# Mutants of a minibinder against a Sinimarinibacterium LuxR family protein

The binder covered a mostly helical surface on a regulatory LuxR family protein from Sinimarinibacterium. The patch combined small and bulky nonpolar side chains with an arginine and neighbouring glycine-containing loops.

Target sequence, possibly one domain of the protein: MDASIDVQTRGPARETRPPSLDFAAGPDELTGGELRVLRLLAGGASNREIASCAEISENTVKFHLKNVYGKLGVSSRAAAVFAAVQRGLVGGD

Starting 85-residue minibinder: SVPPEVKEALKQEIRKALKKHGISENAPPLNGIAILFGFLNMAPSTITARQLIRFLRIYKRAFEQEEPPDEPAIKIAERLIRMLQ

At the outset, the binder's second helix lay against target A78, A79, F82, V85 and Q86. Its third helix shared part of that face and extended to target R77 and the stretch from A42 to S46. All structures and changes in binding described here were predicted, not measured. Each mutant was made from the best design so far, called the working design, and compared with it.

1. As a variant of the working design, I58->H was predicted to be a far weaker binder. I58, in the binder's third helix, had rested against target A42, G43 and G44, and the mutant could not be placed reliably. Alanine and glycine offer a shallow surface that probably suited a nonpolar side chain better than a polar ring.

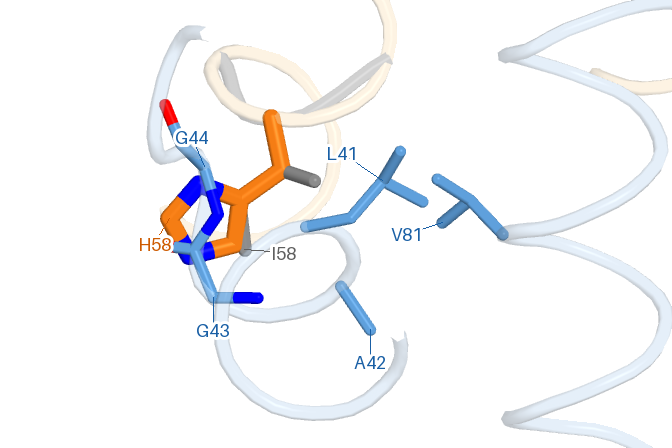
I58->H overlaid on the earlier pose, with the old side chain gray, the new one orange, and target L41, A42, G43, G44 and V81 blue. In every panel, a dashed line is a polar contact in that particular model; only those that persist from model to model count as bonds in the text.

2. Predicted binding for the mutant with F39->Q and E66->L was far lower than for the working design. Binder F39, in the second helix, had leaned on target F82, while loop residue E66 had hydrogen-bonded to the backbone of target R77 and A78. No dependable complex emerged. Glutamine made a nonpolar position polar and leucine's side chain cannot hydrogen-bond, so either could have been responsible.

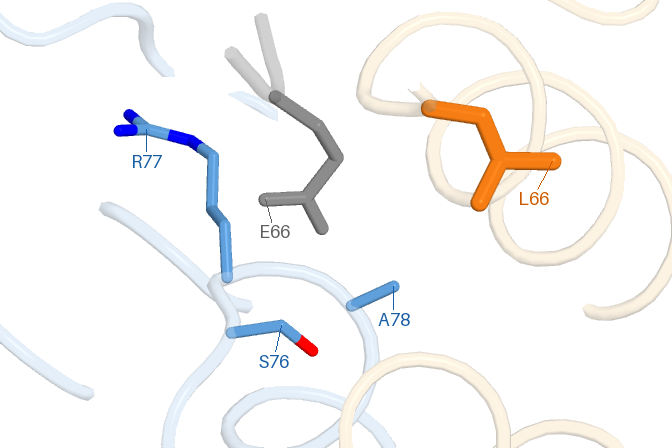
E66->L overlaid on the earlier pose beside target S76, R77 and A78.

3. The change I35->L, in the second helix, lowered the computed affinity. Leucine met target A78, A79 and F82 just as isoleucine had, but binder I58 lost its contact with target A42. The two side chains differ only in branching, which may have shifted how the helices settled on the target.

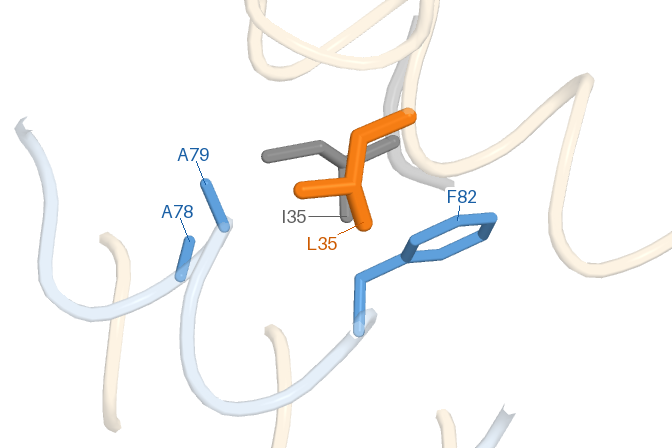
I35->L with target A78, A79 and F82.

4. The mutant carrying I35->Q and I58->Q was built from the working design and was modelled as much the weaker binder. The isoleucines had covered separate target patches, around A78 and G43, and without them the binder found no convincing position. Burying polar amides there was probably costly, though their separate effects were unknown.

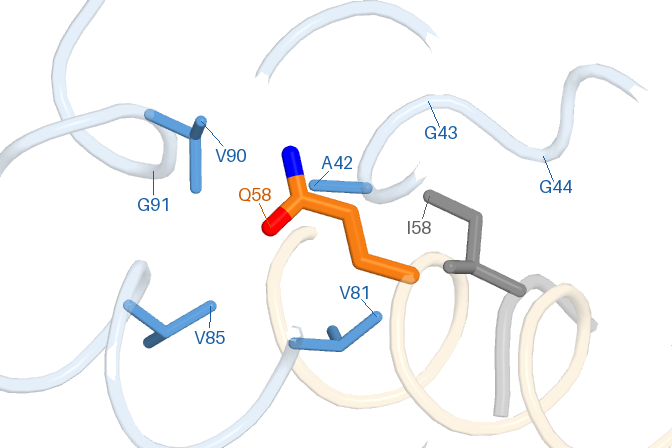
I58->Q with target A42, G43, G44, V81 and V85.

5. For L30->K with R61->N, predicted binding was roughly steady. Binder L30, in a loop, had only grazed target S76 and A79, while third-helix R61 had hydrogen-bonded to the backbone of target G44. Neither replacement held a contact, and binder Q65 and E66 also lost interactions, including the E66 bond to target A78. The contacts did not explain why this cost so little. The starting sequence remained the working design.

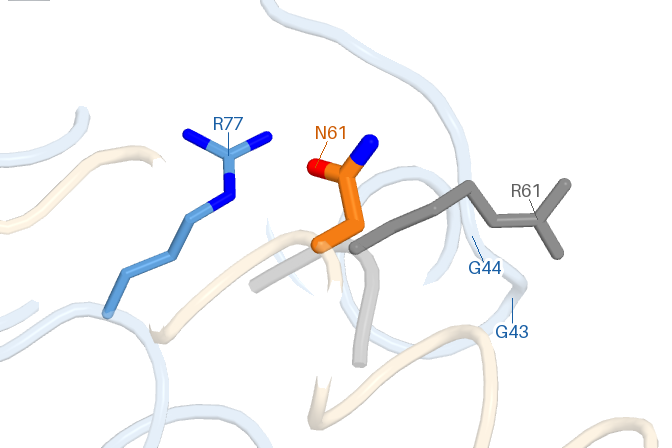
R61->N with target G43, G44 and R77.

6. As a variant of the working design, F55->R was a stronger binder in the prediction and was carried forward. At this third-helix position, phenylalanine had lain against target V85, whereas arginine reached D93 at the end of the target chain. A long, positive side chain plausibly benefited from the nearby negative charge.

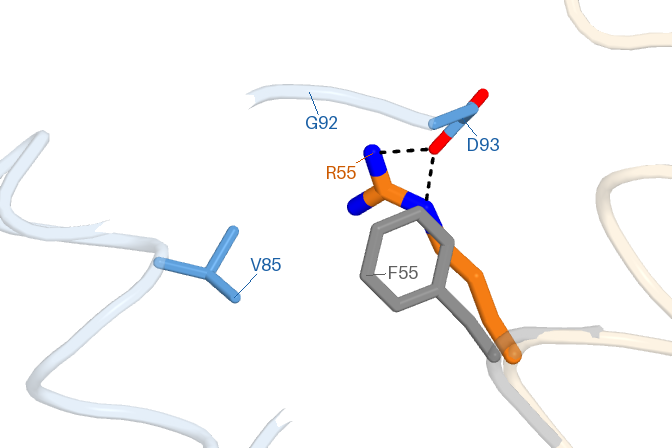
F55->R with target V85, G92 and D93.

7. Computed binding for F39->A was lower than for the working design, which now held R55. The binder's phenylalanine had pressed against target F82, but alanine scarcely reached it. A lone methyl group probably left too much of that ring uncovered.

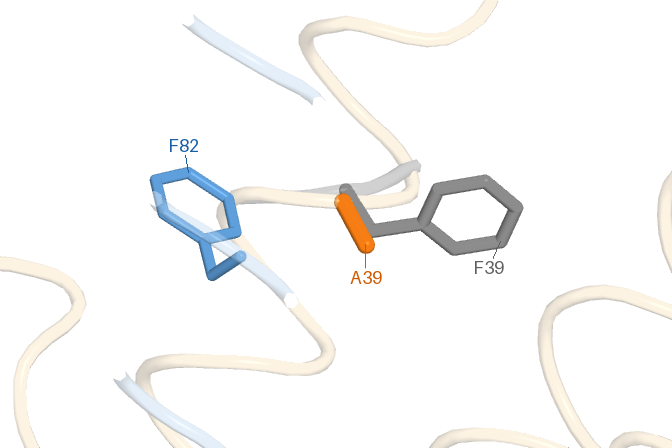
F39->A with target F82.

8. Together, Q65->E and E66->L sharply lowered the predicted affinity. Binder Q65, at the end of the third helix, had touched target S46 and hydrogen-bonded to R77, next to the backbone bonds made by binder E66. The mutant had no reliable placement. Moving the negative charge one position earlier apparently did not replace that arrangement, although neither change was tested alone.

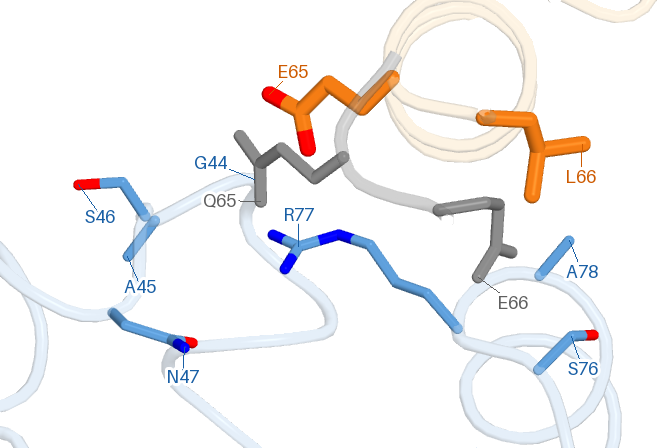
Q65->E and E66->L with target G44, S46, S76, R77 and A78.

9. Built from the working design, the mutant with Y59->E and E66->R was expected to be by far the weaker binder. Third-helix Y59 had covered target V81 and F82, a poor setting for a charged glutamate. Arginine at binder position 66 could not accept hydrogen bonds from the backbone and might have been repelled by target R77. Either problem could explain why no clear binding mode emerged.

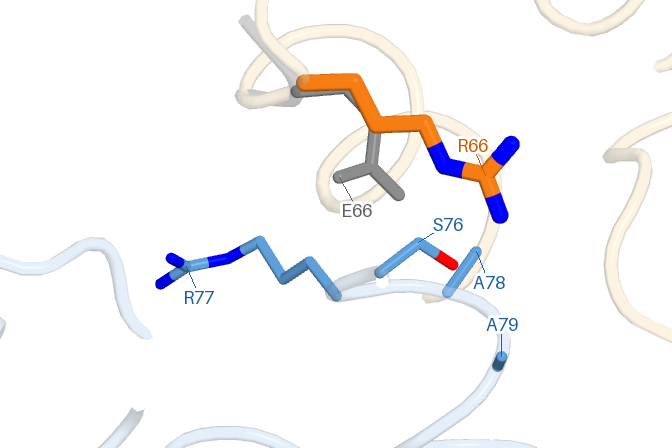
E66->R overlaid on the earlier pose beside target S76, R77, A78 and A79.

10. For F39->V with Q51->S, predicted binding was higher, and both changes entered the working design. Valine kept the contact with target F82 that alanine had nearly lost, suggesting that an aromatic ring was unnecessary. In the third helix, Q51 had brushed target D93, and serine made no lasting contact. The gain could not be assigned to either change, and the contacts offered no clear reason for it.

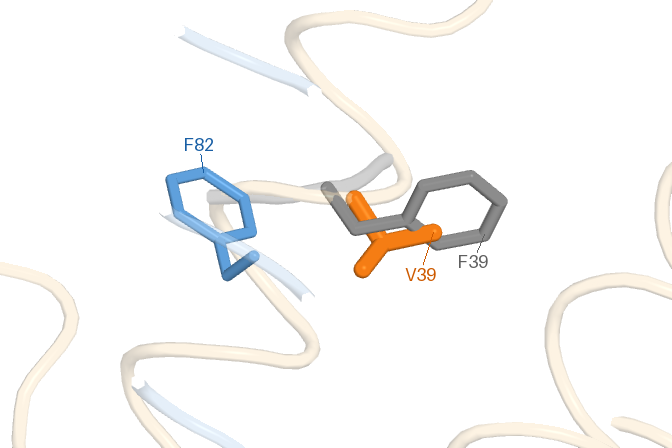
F39->V with target F82.

11. As a variant of the working design, A62->L was modelled as a stronger binder and was kept. This third-helix alanine had touched target R77 and A78, while leucine reached L41, A78 and V81, probably filling nonpolar space that alanine had left open. Nearby, the hydrogen bond to the backbone of target G44 passed from binder R61 to Q65.

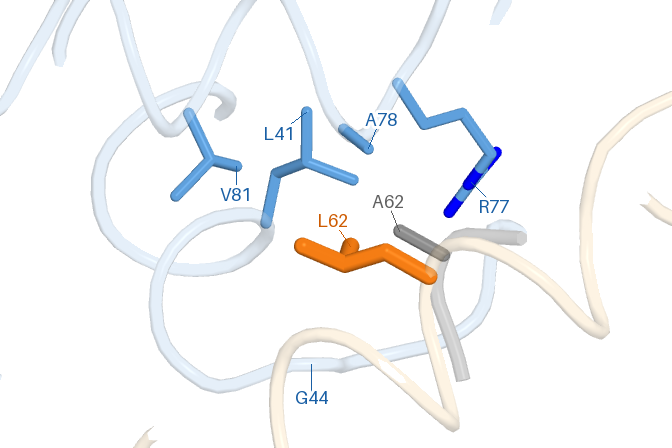
A62->L with target L41, G44, R77, A78 and V81.

12. Predicted binding for L62->E was far lower than for the working design. Leucine had nestled among target L41, A78 and V81, and with glutamate the binder's position became uncertain. Although target R77 was close, its positive charge apparently could not offset placing a carboxylate among nonpolar groups.

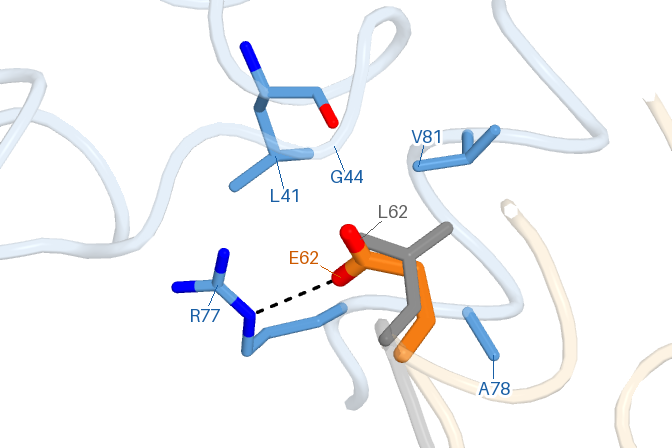
L62->E with target L41, G44, R77, A78 and V81.

13. The pair L30->A and E66->H lowered the computed affinity. Binder L30 had by now settled against target V74, whereas alanine only skimmed S76. Histidine still touched target R77 and bonded to the backbone of A78, but lost glutamate's contact with S76 and its backbone bond to R77. The losses at either position could have contributed.

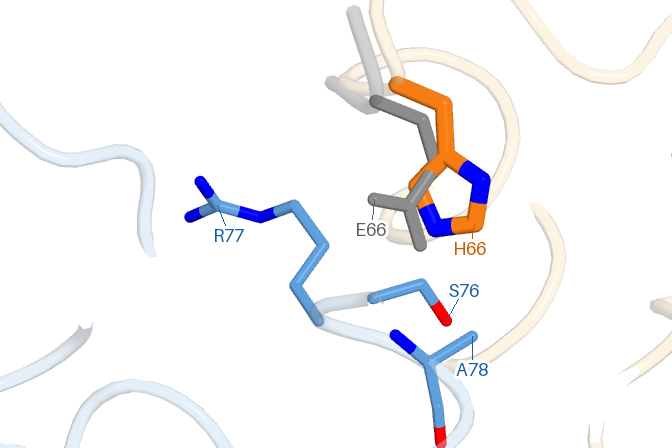
E66->H with target S76, R77 and A78.

14. The E66->W mutant was built from the working design and was predicted to be much the weaker binder. It gave no trustworthy complex, and here position 66 had changed alone. Tryptophan is bulky and cannot accept the hydrogen bonds that glutamate took from the backbone of target R77 and A78, so both shape and chemistry probably counted against it.

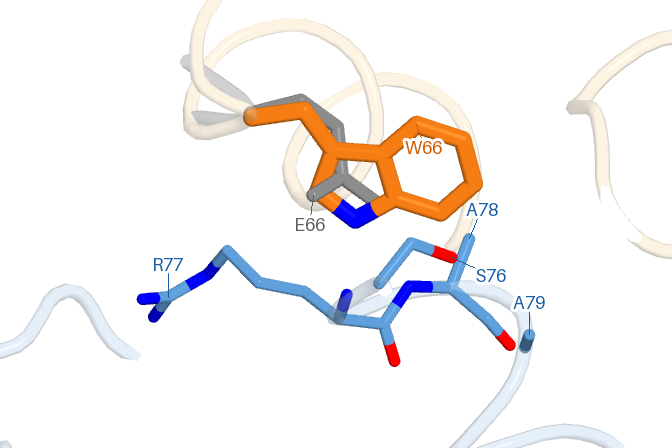
E66->W overlaid on the earlier pose beside target S76, R77, A78 and A79.

15. For A73->G, modelled binding was about level, and the change was not kept. This position in the binder's fourth helix made no stable target contact with either residue. Glycine can loosen a helix, and binder L30 did lose touch with target V74, but neither seemed to matter much.

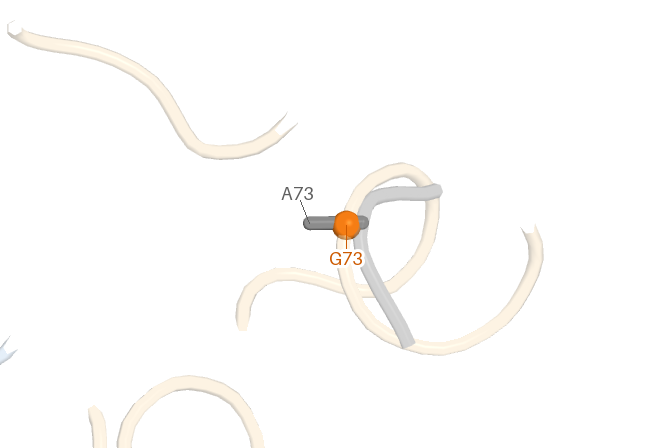
A73->G in the binder, with no target residue near enough to be drawn.

16. As a variant of the working design, M42->I with R55->N was a far weaker binder in the prediction. Second-helix M42 had spanned target F82, V85 and Q86, while R55 by now only brushed target G92 and D93. The mutant could not be positioned with confidence. Branched isoleucine may have fitted less well than flexible methionine, and asparagine removed a positive charge, but these effects were not separated.

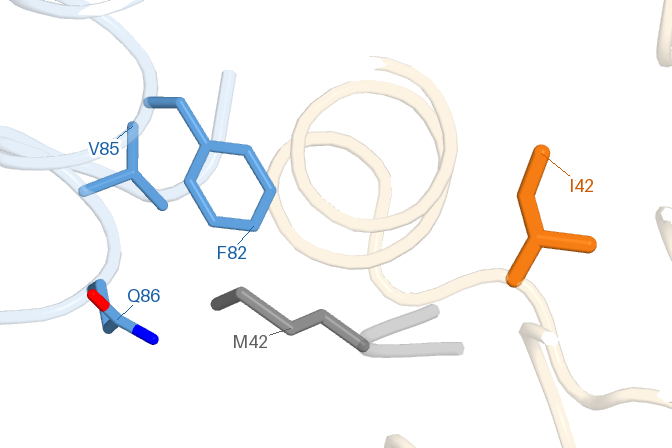
M42->I overlaid on the earlier pose beside target F82, V85 and Q86.

17. Expected binding for I58->S was lower than for the working design. Isoleucine had rested on target G43, whereas serine held no contact, and binder Q65 also slipped off target S46. As with histidine and glutamine, a polar side chain seemed a poor substitute here, though the loss with serine was less severe.

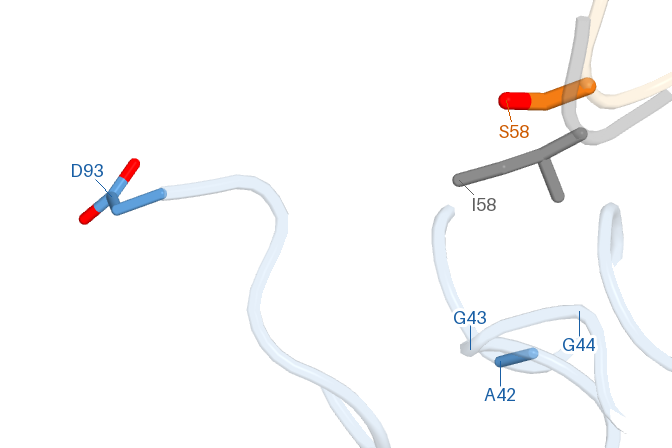
I58->S with target A42, G43, G44 and D93.

The best design overall was mutant 11, which carried F39->V, Q51->S, F55->R and A62->L. It was predicted to bind far better than the start, and its interface was modelled with confidence.

Final sequence: SVPPEVKEALKQEIRKALKKHGISENAPPLNGIAILFGVLNMAPSTITARSLIRRLRIYKRLFEQEEPPDEPAIKIAERLIRMLQ

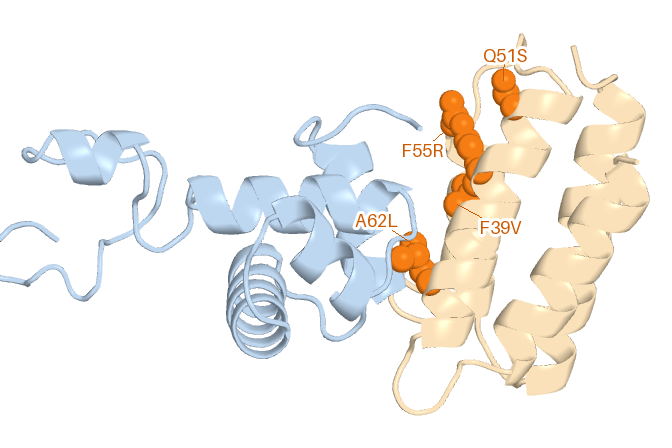
The whole final complex, with the target pale blue, the binder pale orange, and side chains that differ from the start as orange spheres.

The predictions favored a nonpolar centre, with binder I35, V39, M42, Y59 and L62 covering the target face from A78 to V85. Binder P29 and F63 also contributed contacts but were never varied. Shape mattered: isoleucine outdid leucine at 35, leucine outdid alanine at 62, and valine sufficed at 39 where alanine fell short. At 58, isoleucine was preferred against the shallow surface around target G43.

Around that centre, the predictions favored glutamate at binder position 66, bonded to the backbone of target R77 and A78, with binder Q65 alongside, and arginine at 55 near target D93. They disfavored polar or charged residues in the nonpolar contacts, most clearly at 58 and 62, and every mutant that gave up E66.